Biochemist: How does our starting minibinder sit on its target, interleukin-3 from the gibbon Hylobates lar?

Target: APMTQTTSLKTSWVNCSNMIDEIITHLKQPPLPLLDFNNLNGEDQDILMENNLRRPNLEAFNKAVKSLQNASAIESILKNLPPCLPMATAAPTRHPIRIKDGDWNEFRRKLKFYLKTLENEQAQQMTLSLEIS

Starting design: QELYRRDPRLRVIVVDDDDGNPDDAIIEIFLDGRRHQIPISDRSGLRELSPGRFLLTVEVEGETISVIYQRKSNGRNYVIPMFLNREPPAAFLQ

Predicted complex (target, then binder):
């Protein structure tokens, strides 16, 4: 049971990490200076990191991606992302992320931050699971 | 028994867009919501714990922050744990 659970979590983490990497690869085009890529205000960062908003935020990205040209690959991967999200532990206390329709740079700045923080949380969960097993 | 608990004052991410070049990565530390950017290349206090696994210890606003991060085989990085004003437990230093 512990070995099976550890293997299952490791496989799930790898699948989620690969999807995140693939999306981020698409977000790099056209190139954007790294500091511009990370130019998000603190409120947006809080919203994007909030575990209880992970599912509402993903829905906001799913909605926003429909208004973007040449984003079908991103849209396709985003639809497979829900199993990677943590379980909500409470109702959200603030609105989900807002993304202006058609704004590629706003979309990718916010989505990159959302995905990188999700990846960090998954890595931390994997570390805890290995400690248990 | 005493394992990892994330301090609610502290958030850390690694921001990198360059596969295979860790010198381009930036560690963003949010302490009480205030952002601090630390280029990995600028930190002499970086200690490799095992291949691709690093401990970074920095002082931010007079607080000591320890971050352990892992480099993926594709050159990208992720944060595993972070600690505020305490030594990482030995289990994480392996």
């Amino acid at each position: 049971a512990p070995m099976t659970q550890t293997t299952s979590l490791k496989t799930s983490w790898v699948n989620c990490s690969n999807m995140i990497d693939e999306i981020i690869t698409h977000l790099k085009q056209p190139p954007l200076p790294l500091l511009d890529f990370n130019n998000l205000n603190g409120e947006d960062q809080d919203i994007l990191m909030e575990n209880n908003l992970r599912r509402p935020n993903l829905e906001a990205f799913n909605k926003a991606v429909k208004s973007l040209q040449n984003a079908s690959a991103i849209e396709s991967i985003l639809k497979n992302l829900p199993p990677c999200l943590p379980m909500a532990t409470a109702a959200p206390t603030r609105h989900p992320i807002r993304i202006k329709d058609g704004d590629w740079n706003e979309f990718r700045r916010k989505l990159k931050f959302y995905l990188k923080t999700l990846e960090n949380e998954q890595a931390q969960q994997m570390t805890l699971s290995l400690e248990i097993s | 028994q005493e394992l990892y608990r994330r301090d609610p004052r502290l958030r850390v991410i690694v921001v990198d867009d360059d596969d295979g070049n860790p010198d381009d990565a930036i560690i963003e530390i949010f302490l009480d919501g205030r952002r601090h950017q630390i280029p990995i290349s600028d930190r002499s206090g970086l200690r490799e714990l095992s291949p691709g696994r690093f401990l970074l210890t920095v002082e931010v606003e007079g607080e000591t922050i320890s971050v352990i991060y892992q480099r993926k085989s594709n050159g990208r990085n992720y944060v595993i744990p972070m600690f505020l004003n305490r030594e990482p437990p030995a289990a994480f230093l392996q």

Structural biologist: Its strands lie against the target's helices. Binder strands 1 and 7 make backbone hydrogen bonds around target N120, while binder K72, N74 and R76 gather at target D21. All structures and binding effects here are computed, not measured.

Biochemist: Is the D17N, E28M variant predicted to bind more strongly?

Structural biologist: Yes, it appears to, and it becomes our baseline, the design we build on. Binder loop residue 17 gives up a backbone hydrogen bond to target K28. On strand 2, residue 28 moves from target N38 to F113, a plausible partner for hydrophobic methionine. The pose also shifts, and neither mutation can be credited alone.

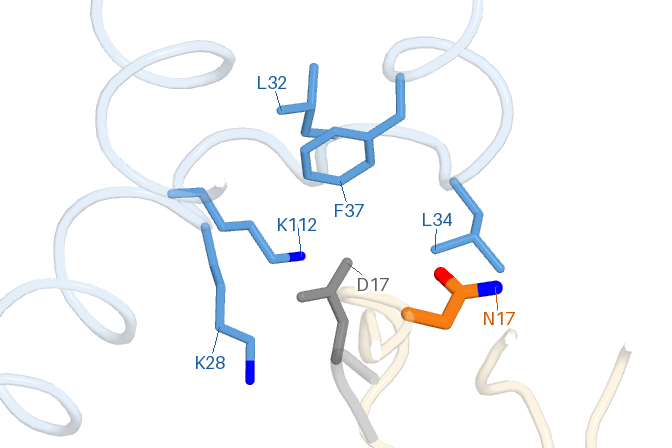
D17N, with the old side chain gray, the new one orange, and target K28, L32, L34, F37 and K112 blue. These views use one predicted model apiece and draw its polar contacts as dashes; the discussion ignores those that don't recur across predictions.

Biochemist: Does F30Y make the binder stick better?

Structural biologist: No, predicted binding stays roughly where it was, so F30 remains. On strand 2, tyrosine keeps the packing against target M49 and adds a hydrogen bond to Q45, but loses F113. Those changes may cancel.

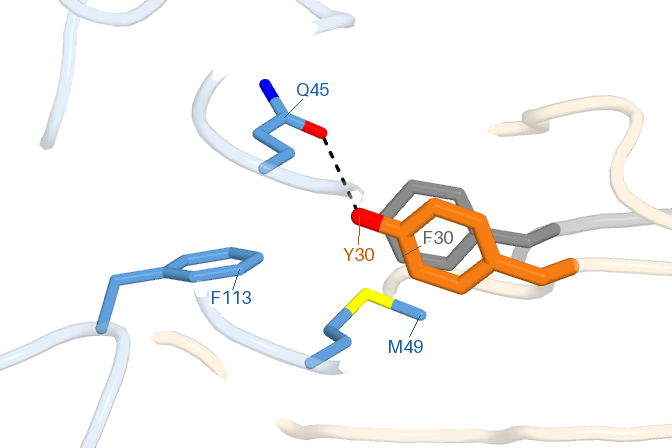
F30Y with target Q45, M49 and F113.

Biochemist: Does I80Q cost us anything?

Structural biologist: Yes, a little predicted binding, so we drop it. On strand 7, glutamine lies closer against target A123 and Q124 than isoleucine does, but partly burying a polar amide may carry a penalty. Binder D18 also loses its salt bridge to target K112.

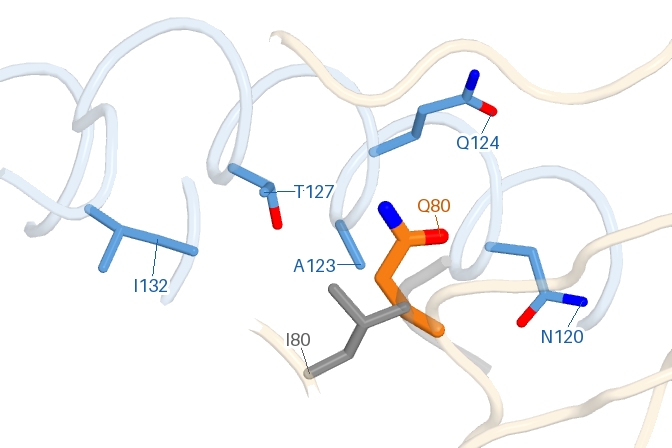
I80Q with target A123, Q124 and T127.

Biochemist: Is I80L predicted to bind more strongly?

Structural biologist: Yes, it appears stronger and joins the baseline. Like isoleucine, leucine only grazes target A123, Q124 and T127, so local contacts don't explain the gain. Elsewhere, binder R76 gains a hydrogen bond to the backbone of target D21, and binder F92 meets target E131.

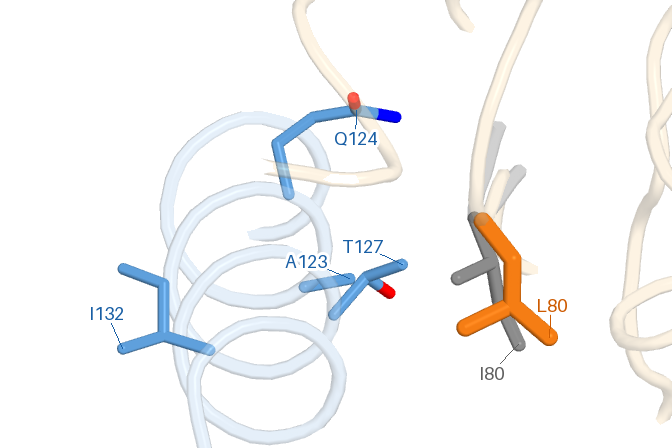
I80L with target A123, Q124, T127 and I132.

Biochemist: In this round, do I26T and A91P improve binding?

Structural biologist: No, the prediction is about level, and neither is kept. Binder residue 26, on strand 2, has no lasting target contact in either form, and the new loop proline merely brushes target E131.

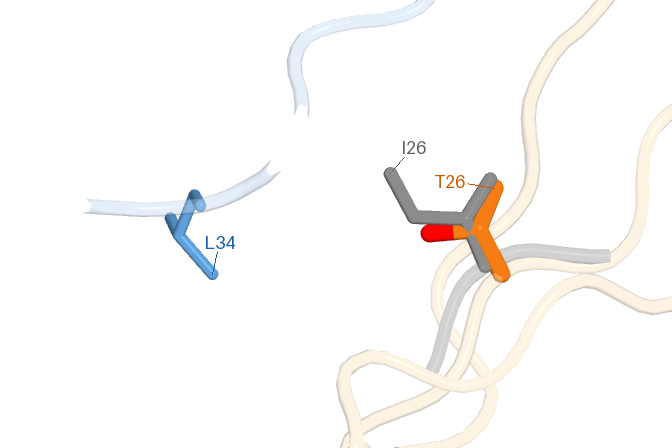
I26T with target L34.

Biochemist: Is there a cost to Q37L?

Structural biologist: Yes, a large predicted loss, so Q37 stays. This strand 3 glutamine hydrogen-bonds to target N38, which leucine's side chain cannot do. Binder I13 also comes away from target F113 and N120, suggesting that the bond helps seat the wider interface.

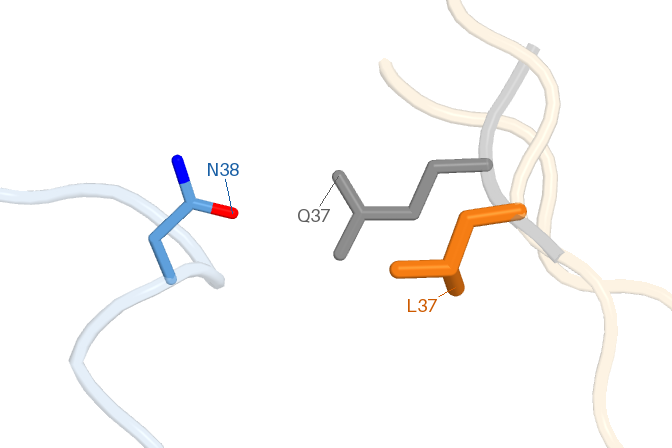
Q37L with target N38.

Biochemist: Is the V14L, M28E variant predicted to bind more strongly?

Structural biologist: No, it appears far weaker and is set aside. In the baseline, binder V14 on strand 1 skims target K116, and binder M28 rests on target F113. The variant cannot be placed reliably, so its contacts are unknown. Losing methionine's hydrophobic packing may contribute, but either mutation could be responsible.

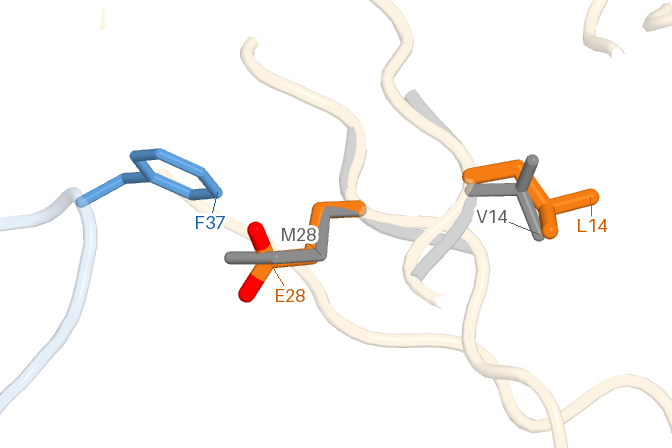
M28E and V14L with target F37, the old binder laid onto the new pose.

Biochemist: Do V15I, N17D, R35T and K72R together make it stick better?

Structural biologist: No, modelled binding worsens, and the baseline stands. At binder position 72, on strand 6, arginine keeps the hydrogen bond to target S17 but loses lysine's salt bridges to D21 and E119. On strand 3, T35 lacks arginine's hydrogen bond to target Q45. Binder I15 adds packing against target K116, and binder residue 17 stays peripheral. The lost polar bonds are plausible causes, though none is isolated.

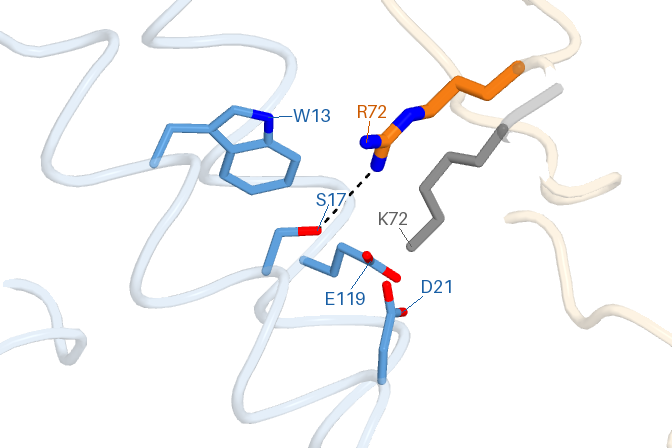
K72R with target W13, S17, D21 and E119.

Biochemist: Does P81H cost us binding?

Structural biologist: Yes, predicted binding falls, so it is discarded. Proline on strand 7 hardly reaches target T127, whereas histidine packs and hydrogen-bonds there. However, binder K72 loses target S17 and E119, and binder N74 loses target D21. Accommodating the larger ring may disturb those bonds.

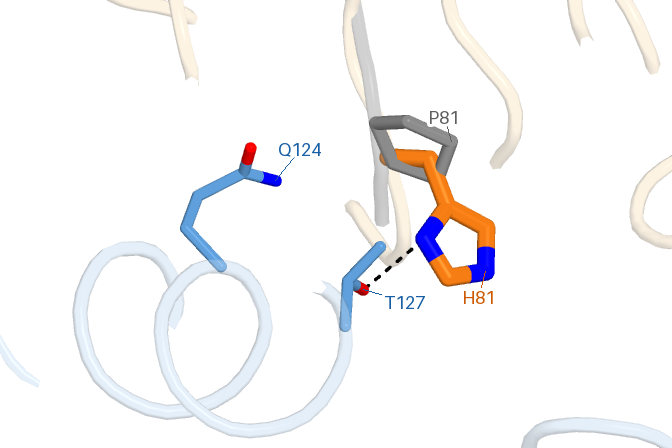
P81H with target Q124 and T127.

Biochemist: Is D16Q with V79Q predicted to bind more strongly?

Structural biologist: No, it appears much weaker, and neither carries forward. Binder loop residue 16 keeps its backbone bond to target K112 but, now uncharged, loses the salt bridge to K116. On strand 7, residue 79 trades packing against target N120 for packing and a hydrogen bond at Q124. Either change could do the damage.

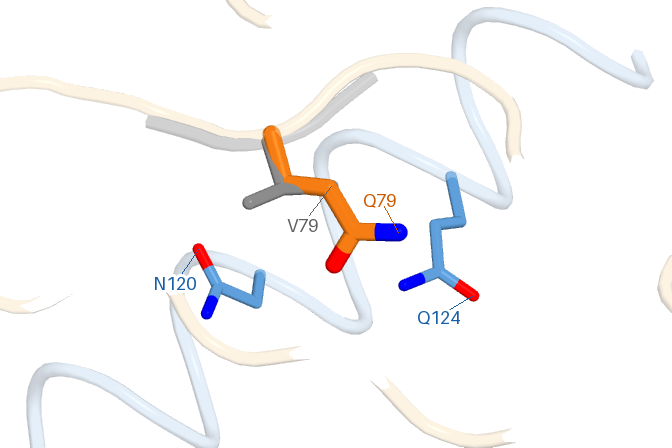
V79Q with target N120 and Q124.

Biochemist: Do D24N and F30Y help it stick?

Structural biologist: Yes, predicted binding improves, and both enter the baseline. Binder Y30 again adds a hydrogen bond to target Q45 while retaining M49. Binder loop residue 24 makes no stable contact before or after. Since F30Y alone is neutral on an earlier baseline, the gain may depend on removing that loop charge or on the changed background.

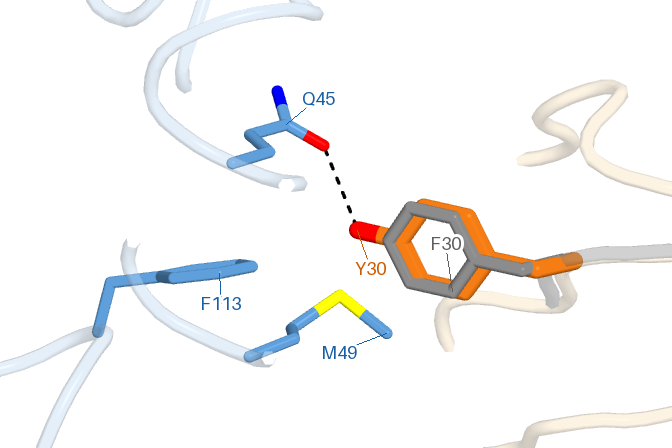
F30Y with target Q45, M49 and F113.

Biochemist: Does A91P alone cost anything?

Structural biologist: No, computed binding holds, but without a gain we keep A91. Alanine has no steady partner, and proline only brushes target E131. Elsewhere, binder L3 picks up packing against target L128 as binder Y4 loses it.

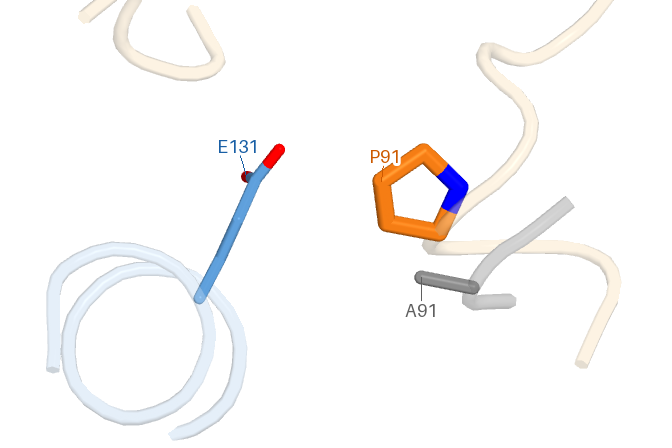
A91P with target E131.

Biochemist: Is the combination of V14I, I26T, N77Q and M82S predicted to bind more strongly?

Structural biologist: Yes, it appears to, and all four are adopted. Binder residue 14 goes from a glancing contact to a backbone hydrogen bond with target N120. On strand 7, Q77 preserves the backbone bond to target K116, while S82 gives up methionine's packing on target Q124, which binder P81 now takes on. Binder residue 26 still lacks a partner. The strands may settle better, but no single mutation earns the credit.

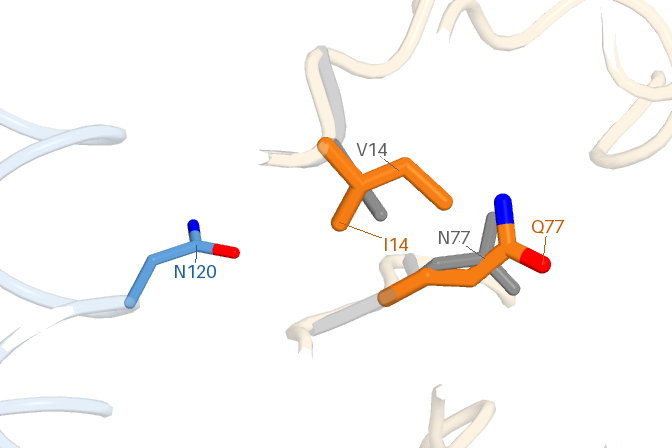
N77Q and V14I with target N120.

Biochemist: Does P81V make it stick better?

Structural biologist: Yes, slightly, by the prediction, so it joins the baseline. Valine makes less contact than proline with target Q124, T127 and L128, but neighbouring binder L80 gains a backbone hydrogen bond to target T127. Perhaps valine relaxes the strand without histidine's bulk.

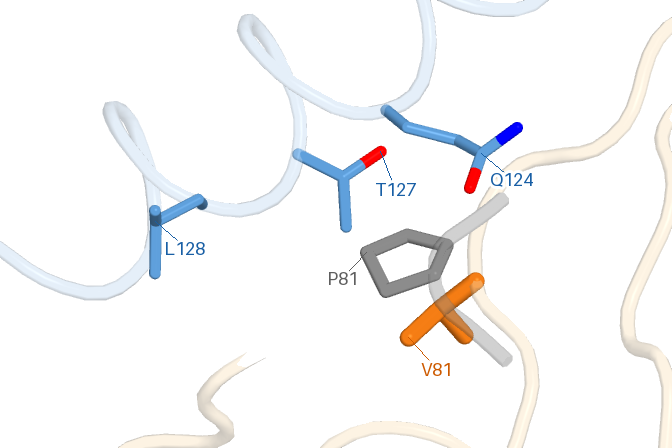
P81V with target Q124, T127 and L128.

Biochemist: Is there a cost to a round of I14V, N17D, K72R and S82P?

Structural biologist: Yes, predicted binding drops, and we keep none of them. Binder R72 again holds target S17 but loses the salt bridges to D21 and E119. Binder residues 14 and 82 keep their contacts, and binder D17 now rests against target L34. Lysine's geometry may matter beyond its charge, although both rounds with K72R also include N17D.

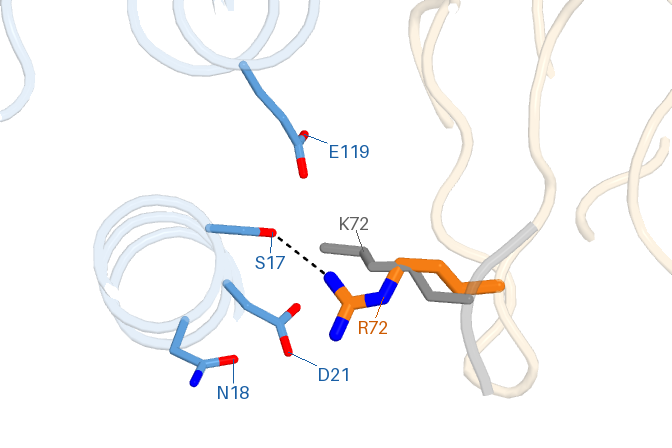
K72R with target S17, N18, D21 and E119.

Biochemist: Do S73P and A91P improve binding?

Structural biologist: No, modelled binding is far worse, so the baseline stays. Binder loop residue 73 has no steady contact either way, and residue 91 loses a faint one with target E131. Yet the pose shifts, and binder I13 leaves target F113. Since A91P alone is neutral earlier, I suspect that P73 distorts the loop between binder K72 and N74.

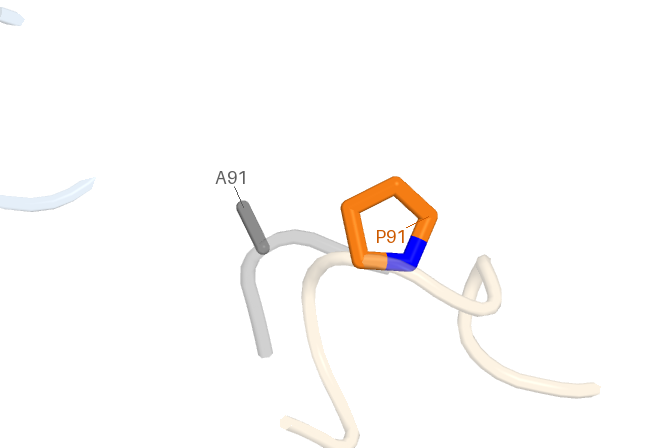
A91P, with the old binder laid onto the new pose and no target residue near enough to draw.

Biochemist: Does D18Q cost us anything?

Structural biologist: Yes, a great deal of predicted binding, so D18 stays. This loop aspartate lies against target K28 and forms a salt bridge with K112. Glutamine instead packs against target I24 and makes a backbone bond to K28. The pose moves and binder I13 again leaves target F113, suggesting that the charge helps position the binder.

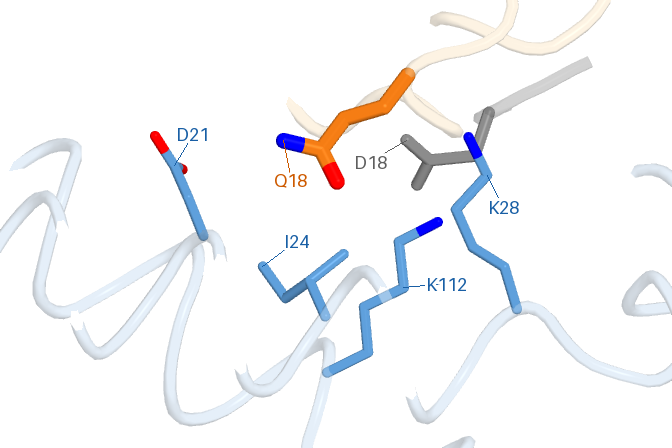
D18Q with target D21, I24, K28 and K112.

Biochemist: Which design comes out best overall?

Structural biologist: The one carrying V14I, D17N, D24N, I26T, E28M, F30Y, N77Q, I80L, P81V and M82S. It is predicted to bind far better than the start, with a confidently modelled interface.

Final design: QELYRRDPRLRVIIVDNDDGNPDNATIMIYLDGRRHQIPISDRSGLRELSPGRFLLTVEVEGETISVIYQRKSNGRQYVLVSFLNREPPAAFLQ

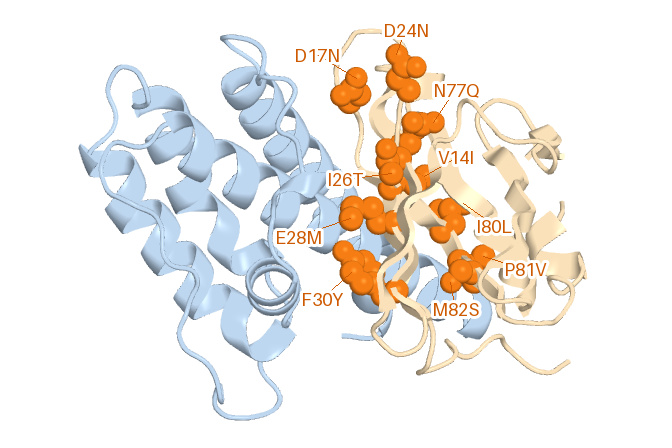
The final complex, with the target pale blue, the binder pale orange and side chains that differ from the start as orange spheres.

Biochemist: So what does this target want from a binder?

Structural biologist: The predictions favor strands 1 and 7 making backbone hydrogen bonds along target K116, N120, Q124 and T127, supported by hydrophobic side chains: binder I13 on target F113, binder V15 on target F37, and binder Y78 on target W13. They prefer leucine at binder position 80 and, slightly, valine at 81.

Around that core, they favor matched polar partners. Keep binder D16 and D18 acidic, facing target K116 and K112. Keep binder K72 between target D21 and E119, with binder N74 and R76 also engaging target D21. Binder Q37 supplies an amide for target N38, and binder Y30 suits target Q45 and M49, though it brings no gain alone.

They argue against neutralizing those charges, or putting leucine at binder position 37, histidine at 81 or, probably, proline at 73. Judge each mutation across the whole interface, because a new local contact can come with weaker predicted binding when established bonds elsewhere give way.